Designing a nanobody against a DUF3194 domain-containing protein

A site built from both strands and helices asks a binder for several kinds of chemistry at once. Exposed backbone groups need hydrogen-bond partners, hydrophobic side chains need cover, and charged groups need compensation for any water they lose. The DUF3194 domain-containing protein of a Candidatus Bathyarchaeota archaeon presented such a site, with acidic and hydrophobic residues interspersed along its strands and a neighboring helix.

The target sequence was: MIERPISSLTYGDLEKLCDIAEEAARRYIFSRVKREYVSDISISINLENRDFLNVDIEVEIELSPLCRKINAKDLAEGSVKASFEAIEKYLRKIRSAGISELTENGKLPKTGEIDE

The starting nanobody was: QVQLVETGGGLVQPGGSLRLSCTASGFTFSSYGMNWVRQAPGKGLEWLSGIYYKSSYAYYADSVKGRFTISRDNAKNTLYLQMNSLQPDDTAVYFCAKARKGGLNIGGIGGFDIWGQGTQVTVSS

The two are predicted to dock like this:
Amino acid sequence: MIERPISSLTYGDLEKLCDIAEEAARRYIFSRVKREYVSDISISINLENRDFLNVDIEVEIELSPLCRKINAKDLAEGSVKASFEAIEKYLRKIRSAGISELTENGKLPKTGEIDE
Amino acid sequence: QVQLVETGGGLVQPGGSLRLSCTASGFTFSSYGMNWVRQAPGKGLEWLSGIYYKSSYAYYADSVKGRFTISRDNAKNTLYLQMNSLQPDDTAVYFCAKARKGGLNIGGIGGFDIWGQGTQVTVSS
């Protein structure tokens, strides 16, 4: 209940989320396939920030015909999951950091304001 | 017509388990993130969990993480919530909800356009 609300995420937070998601997807892919077998990677990360965060991640991977043992679609799906896990971890970190006390204390209660 | 119908609620003792089901019709179930939300007596709506449609990724509120497991069977147009280690404060009406957009909604209950009627879960000795 005291988590920093999603609506308070800044543009910089959203940019960081995109970077984190992309890095996680690439790390997942290259942990399973040598770079020389990857002909193309397309990573699309859509974030929409309201009083909730909508996240949609598409990954398309093109593999060399020489890479016979790995299904590109399965690899892409795993990379999407890795991206979401990285986003979740980062979100929990920055939203928890906003749990600092009501303030640096030492302040009078706000007149007429109700704390929630 | 678009519809979500929850089943599986009931009375259970503390520490018990229940499995909720949510059957969807009237839309392409496999194209949307799906969610569970609950409302305890006298309280507002609390988002519990969501599951992505393009992978097996699922996200949980801290209050239920480790005790609840969301899953889906796209062939049956059905969303599930396995609830373990139930306690009295889990007593609520449980709803499934469809995100308006593809993708997964995190951190709030805005952006859901279709809701079920809810199923009552009561945890009491």

None of these nanobodies was made or assayed, so all structures and binding effects are computed predictions. Residues are numbered sequentially along each chain, without an antibody numbering scheme. Each design added one substitution to the best sequence so far, called the reference.

Design 1. Changing Asn105 to Val in the binder's CDR3 was computed to be about neutral, and the starting nanobody remained the reference. Asparagine had rested against target Phe52 and hydrogen-bonded to target Asn54. Valine kept the packing but had no polar group for the bond, and the backbone of binder Gly102 also lost its bond to Asn54. In this setting, those bonds appeared dispensable.

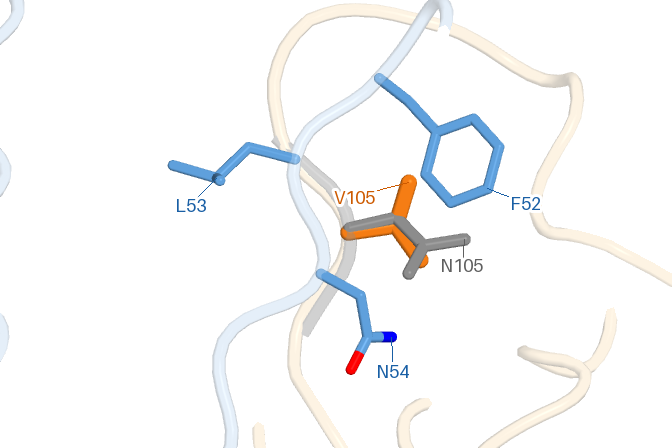
Asn105 to Val is shown with the old side chain in gray, the new one in orange, and target Phe52, Leu53 and Asn54 in blue. In every panel, a dashed line is a polar contact in that particular model; a bond that most other predictions lack is treated as absent in the text.

Design 2. Gly108 to Tyr, also in CDR3, was computed to be strongly unfavorable. The glycine had only grazed target Asp51 and Phe52, and with tyrosine the complex could not be modelled reliably. The loop may have lacked room for a ring or needed the backbone freedom of glycine.

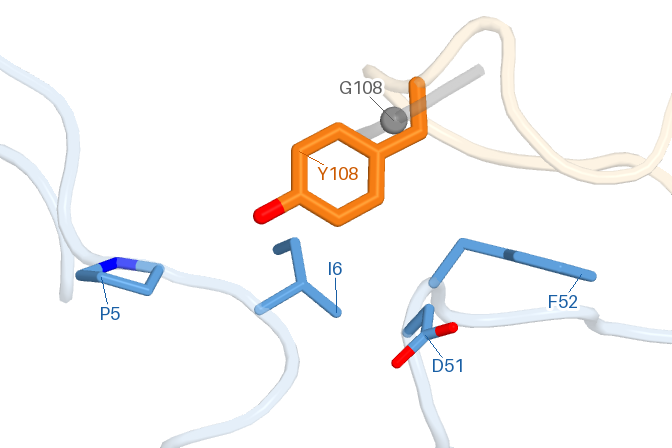
Gly108 to Tyr is shown with target Pro5, Ile6, Asp51 and Phe52.

Design 3. An unfavorable effect was computed for Gly110 to Trp in CDR3. Despite its size, tryptophan made only the same marginal contact with target Asp51 and Phe52 as glycine. Binder Ile106 gained packing against target Leu53, but this apparently did not offset the cost of a large ring with no close partner.

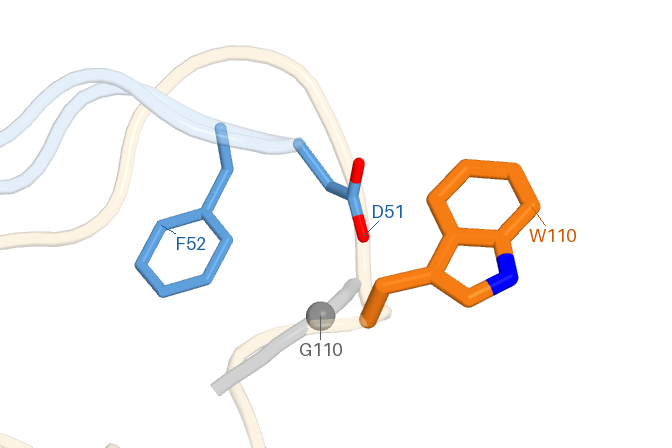
Gly110 to Trp is shown with target Asp51 and Phe52.

Design 4. In CDR2, Ser55 to Thr was computed to be favorable and entered the reference. Serine had packed against Val80 on the target helix, whereas threonine, with its extra methyl group, only brushed Val80 and Glu77. Binder Lys54 and Tyr57 gained hydrogen bonds to the target backbone at Ile57 and Phe84, respectively, and binder Lys65 settled against target Arg92. Binder Tyr57, Gly102 and Ile106 lost their respective contacts with target Lys81, Asn54 and Leu91. The benefit may therefore have come from adjustments around the threonine more than from its own contacts.

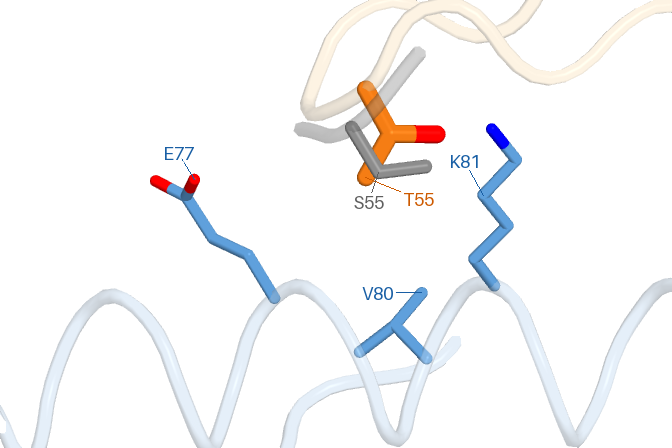
Ser55 to Thr is shown with target Glu77, Val80 and Lys81.

Design 5. The CDR3 substitution Leu104 to Gly was computed to be highly unfavorable. Leucine had paired its backbone with that of target Val55 while laying its side chain against target Phe84, linking strand and helix. Glycine preserved only the backbone bond. The two hydrogen bonds gained in design 4 also disappeared, as did packing between binder Tyr59 and target Arg92, although binder Tyr57 returned to target Lys81. Hydrophobic cover for Phe84 probably helped to seat the wider interface.

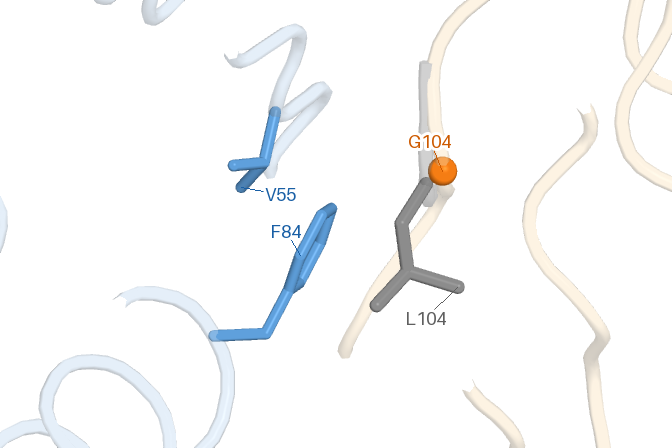
Leu104 to Gly is shown with target Val55 and Phe84.

Design 6. Ile106 to Leu in CDR3 made little computed difference and was not carried forward. Both isomers formed a backbone hydrogen bond with target Leu53, and leucine also packed against target Leu53, Val55 and Leu91. Binder Gly107 added a backbone bond to Leu53, and binder Arg100 formed a salt bridge with target Glu48. However, binder Asn105 lost its hold on target Phe52 and Asn54, so the gains and losses plausibly cancelled.

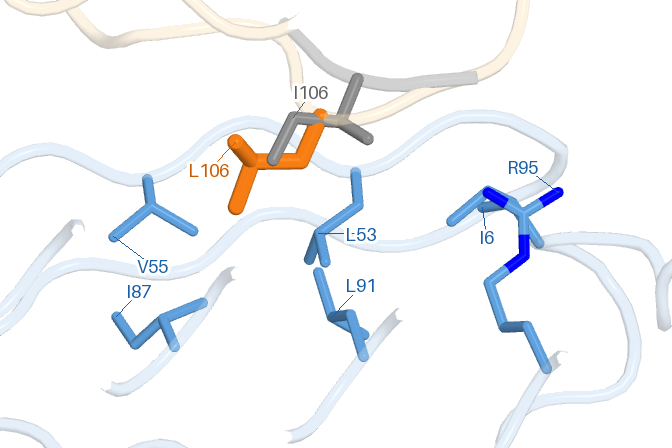
Ile106 to Leu is shown with target Ile6, Leu53, Val55, Ile87, Leu91 and Arg95.

Design 7. For Gly103 to His in CDR3, the computed effect was strongly unfavorable. Glycine had lain in light contact with the target strand at Asn54, Val55 and Asp56. No dependable binding arrangement emerged with histidine, leaving the cause uncertain, though a ring so near the strand could have disturbed the adjacent backbone pairing.

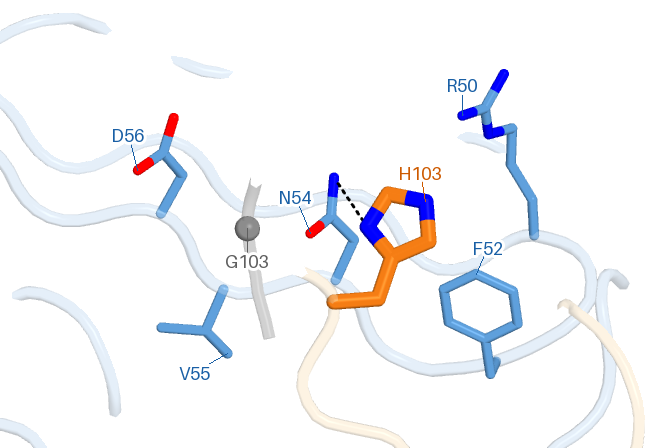
Gly103 to His is shown with target Arg50, Phe52, Asn54, Val55 and Asp56.

Design 8. Asn105 to Ser was computed to be unfavorable by a wide margin. The shorter side chain still hydrogen-bonded to target Asn54 but no longer packed against target Phe52. Binder Lys54 lost its bond to target Ile57 and binder Lys65 its packing against target Arg92, while binder Ile106 regained target Leu91. The bond to Asn54 was evidently insufficient by itself, suggesting that contact with the Phe52 ring mattered.

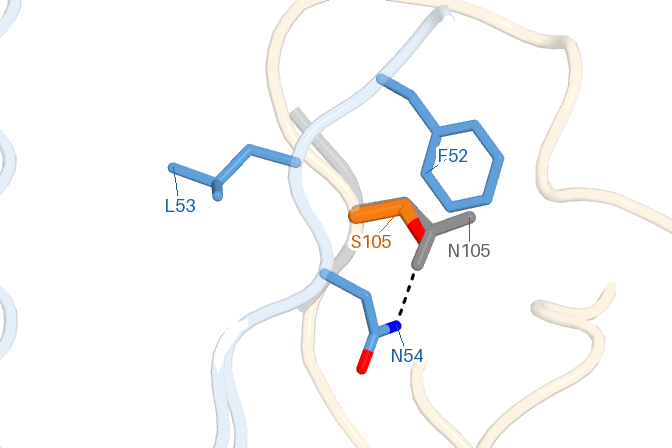
Asn105 to Ser is shown with target Phe52, Leu53 and Asn54.

Design 9. A favorable effect was computed for Ser56 to Asn in CDR2, which joined Thr55 in the reference. Serine had skimmed target Lys81, and asparagine made no persistent contact with the target. A salt bridge appeared between binder Arg100 and target Glu48, but it involved a different loop, and the local contacts did not explain the improvement.

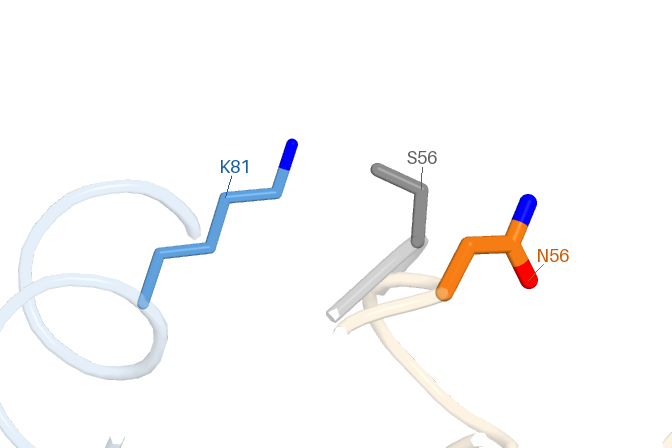
Ser56 to Asn is shown with target Lys81.

Design 10. Asn105 to Val, now made alongside Thr55 and Asn56, was computed to be strongly unfavorable. Valine again kept the packing against target Phe52 and gave up the bond to target Asn54. This time binder Arg100 lost its salt bridge to target Glu48 and binder Tyr59 its packing against target Arg92, although contacts with target Lys81 and Leu91 returned. Comparison with design 1 showed that tolerance of a substitution could depend on the rest of the sequence.

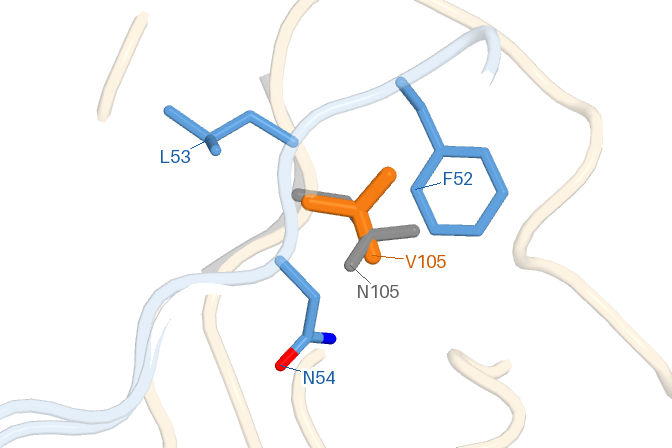
Asn105 to Val is shown with target Phe52, Leu53 and Asn54, the old binder being superimposed on the new pose.

Design 11. At the start of CDR3, Ala99 to Thr was computed to be unfavorable. Neither residue touched the target consistently, so the contacts offered no explanation. The larger, branched side chain may have fitted poorly at the base of the loop.

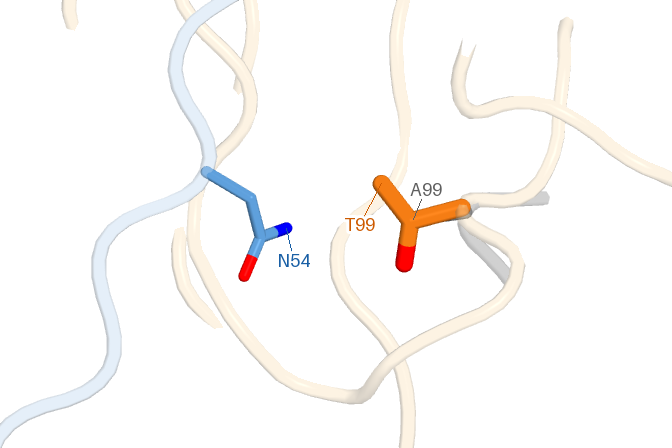
Ala99 to Thr is shown with target Asn54.

Design 12. The computed effect of Gly33 to Ser in CDR1 was unfavorable. This position had no lasting target contact before or after. Binder Tyr52, Gly103 and Ile106 gained contacts with target Val80, Asn54 and Leu91, respectively, while binder Arg100 lost its salt bridge to target Glu48. The penalty was presumably indirect, and the added contacts did not make up for it.

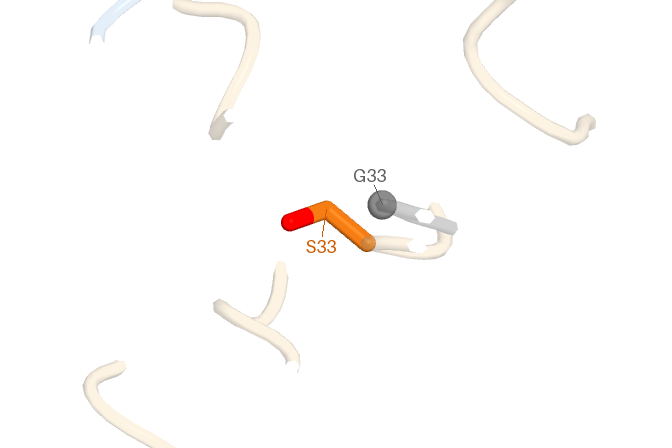
Gly33 to Ser is shown with no target residue near enough to be drawn.

Design 13. Lys101 to Arg in CDR3 was computed to be essentially neutral, and the reference kept lysine. Either positive side chain formed a salt bridge with target Glu48. Arginine also packed against that glutamate, but binder Arg100 lost its own bridge to it, as though the two neighbors competed for one partner.

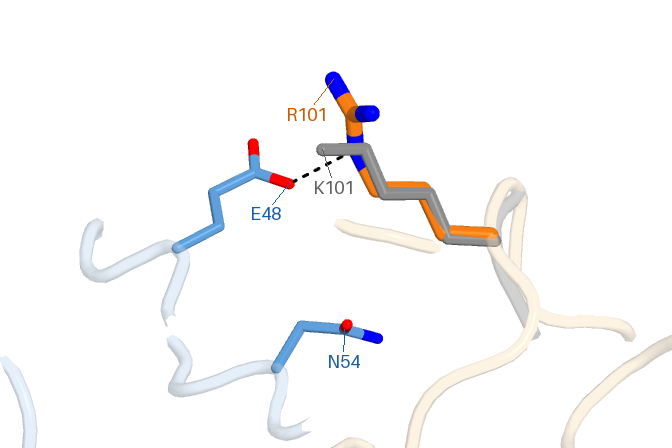
Lys101 to Arg is shown with target Glu48 and Asn54.

Design 14. Changing Tyr52 to Asn in CDR2 was computed to be highly unfavorable. Tyrosine had packed against target Asp56 and Phe84 and hydrogen-bonded to Asp56 and the backbone of target Ile57. Asparagine retained only a faint contact with Phe84. The nanobody shifted, bringing its Lys101 against target Asn54 and breaking the salt bridges from its Lys54 and Arg100 to target Glu58 and Glu48. A short amide apparently could not replace the reach of a hydroxyl-tipped aromatic ring.

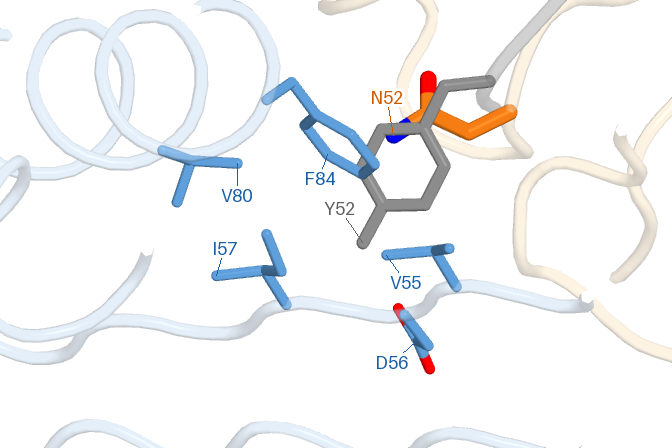
Tyr52 to Asn is shown with target Val55, Asp56, Ile57, Val80 and Phe84.

Design 15. Asn105 to Phe was computed to be favorable, and this design became the reference. Phenylalanine gave up the hydrogen bond to target Asn54 but packed against both Asn54 and target Phe52, while binder Tyr57 regained target Lys81. Serine and valine had each engaged only one of that pair. A broad ring spanning both probably suited this surface, and it avoided the cost of removing water from an amide.

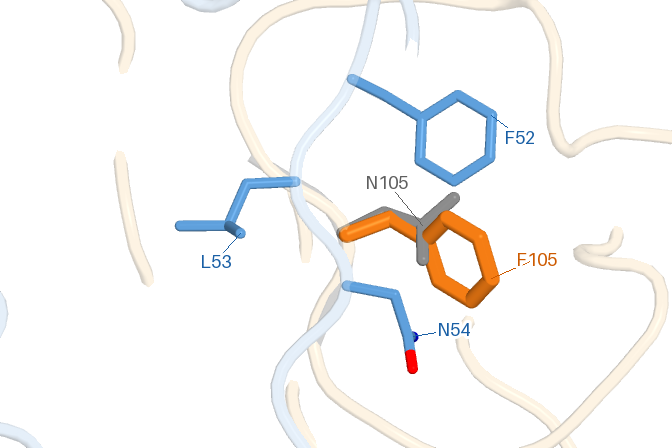
Asn105 to Phe is shown with target Phe52, Leu53 and Asn54.

Design 16. Leu104 to Asn was computed to be strongly unfavorable. Leucine had supplied a backbone bond to target Val55 and packing against target Phe84, but the asparagine variant could not be placed on the target with confidence. Because asparagine is polar and roughly leucine's size, this result and design 5 together suggested a need for hydrophobic bulk.

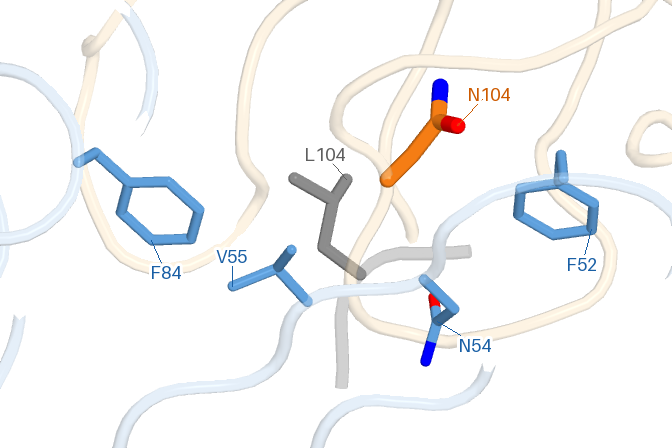
Leu104 to Asn is shown with target Phe52, Asn54, Val55 and Phe84.

The best sequence overall was design 15, which combined Ser55 to Thr, Ser56 to Asn and Asn105 to Phe. It was computed to be far more favorable than the starting nanobody, and its interface was predicted with confidence.

Its sequence was: QVQLVETGGGLVQPGGSLRLSCTASGFTFSSYGMNWVRQAPGKGLEWLSGIYYKTNYAYYADSVKGRFTISRDNAKNTLYLQMNSLQPDDTAVYFCAKARKGGLFIGGIGGFDIWGQGTQVTVSS

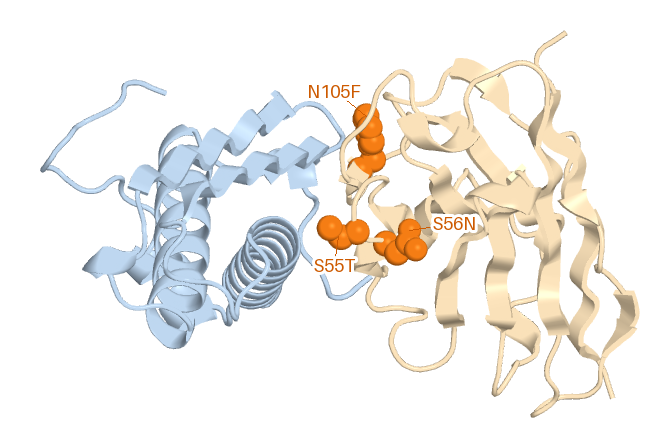
The final complex is shown with the target in pale blue, the binder in pale orange, and the side chains that differ from the start as orange spheres.

For this target, the predictions favored a CDR3 that paired its backbone with target Val55 and Leu53 through binder positions 104 and 106. The preferred side chains there were nonpolar: leucine at 104 against target Phe84, phenylalanine at 105 across target Phe52 and Asn54, and either isoleucine or leucine at 106. In CDR2, they favored tyrosine at 52 to bridge strand and helix, with threonine at 55 and asparagine at 56 probably helping indirectly. Lysine and arginine at binder position 101 served about equally opposite target Glu48. Binder Tyr53 and Lys54 met the acidic strand, and binder Tyr57 and Tyr59 lay along the helix, although these positions were never varied.

The predictions disfavored small or polar replacements for binder Leu104, a short side chain in place of binder Tyr52, and serine or, in the later background, valine at 105. They also argued against large rings in place of binder Gly103, Gly108 and Gly110, and against enlarging binder Gly33 or Ala99, even though these small residues made little or no contact with the target.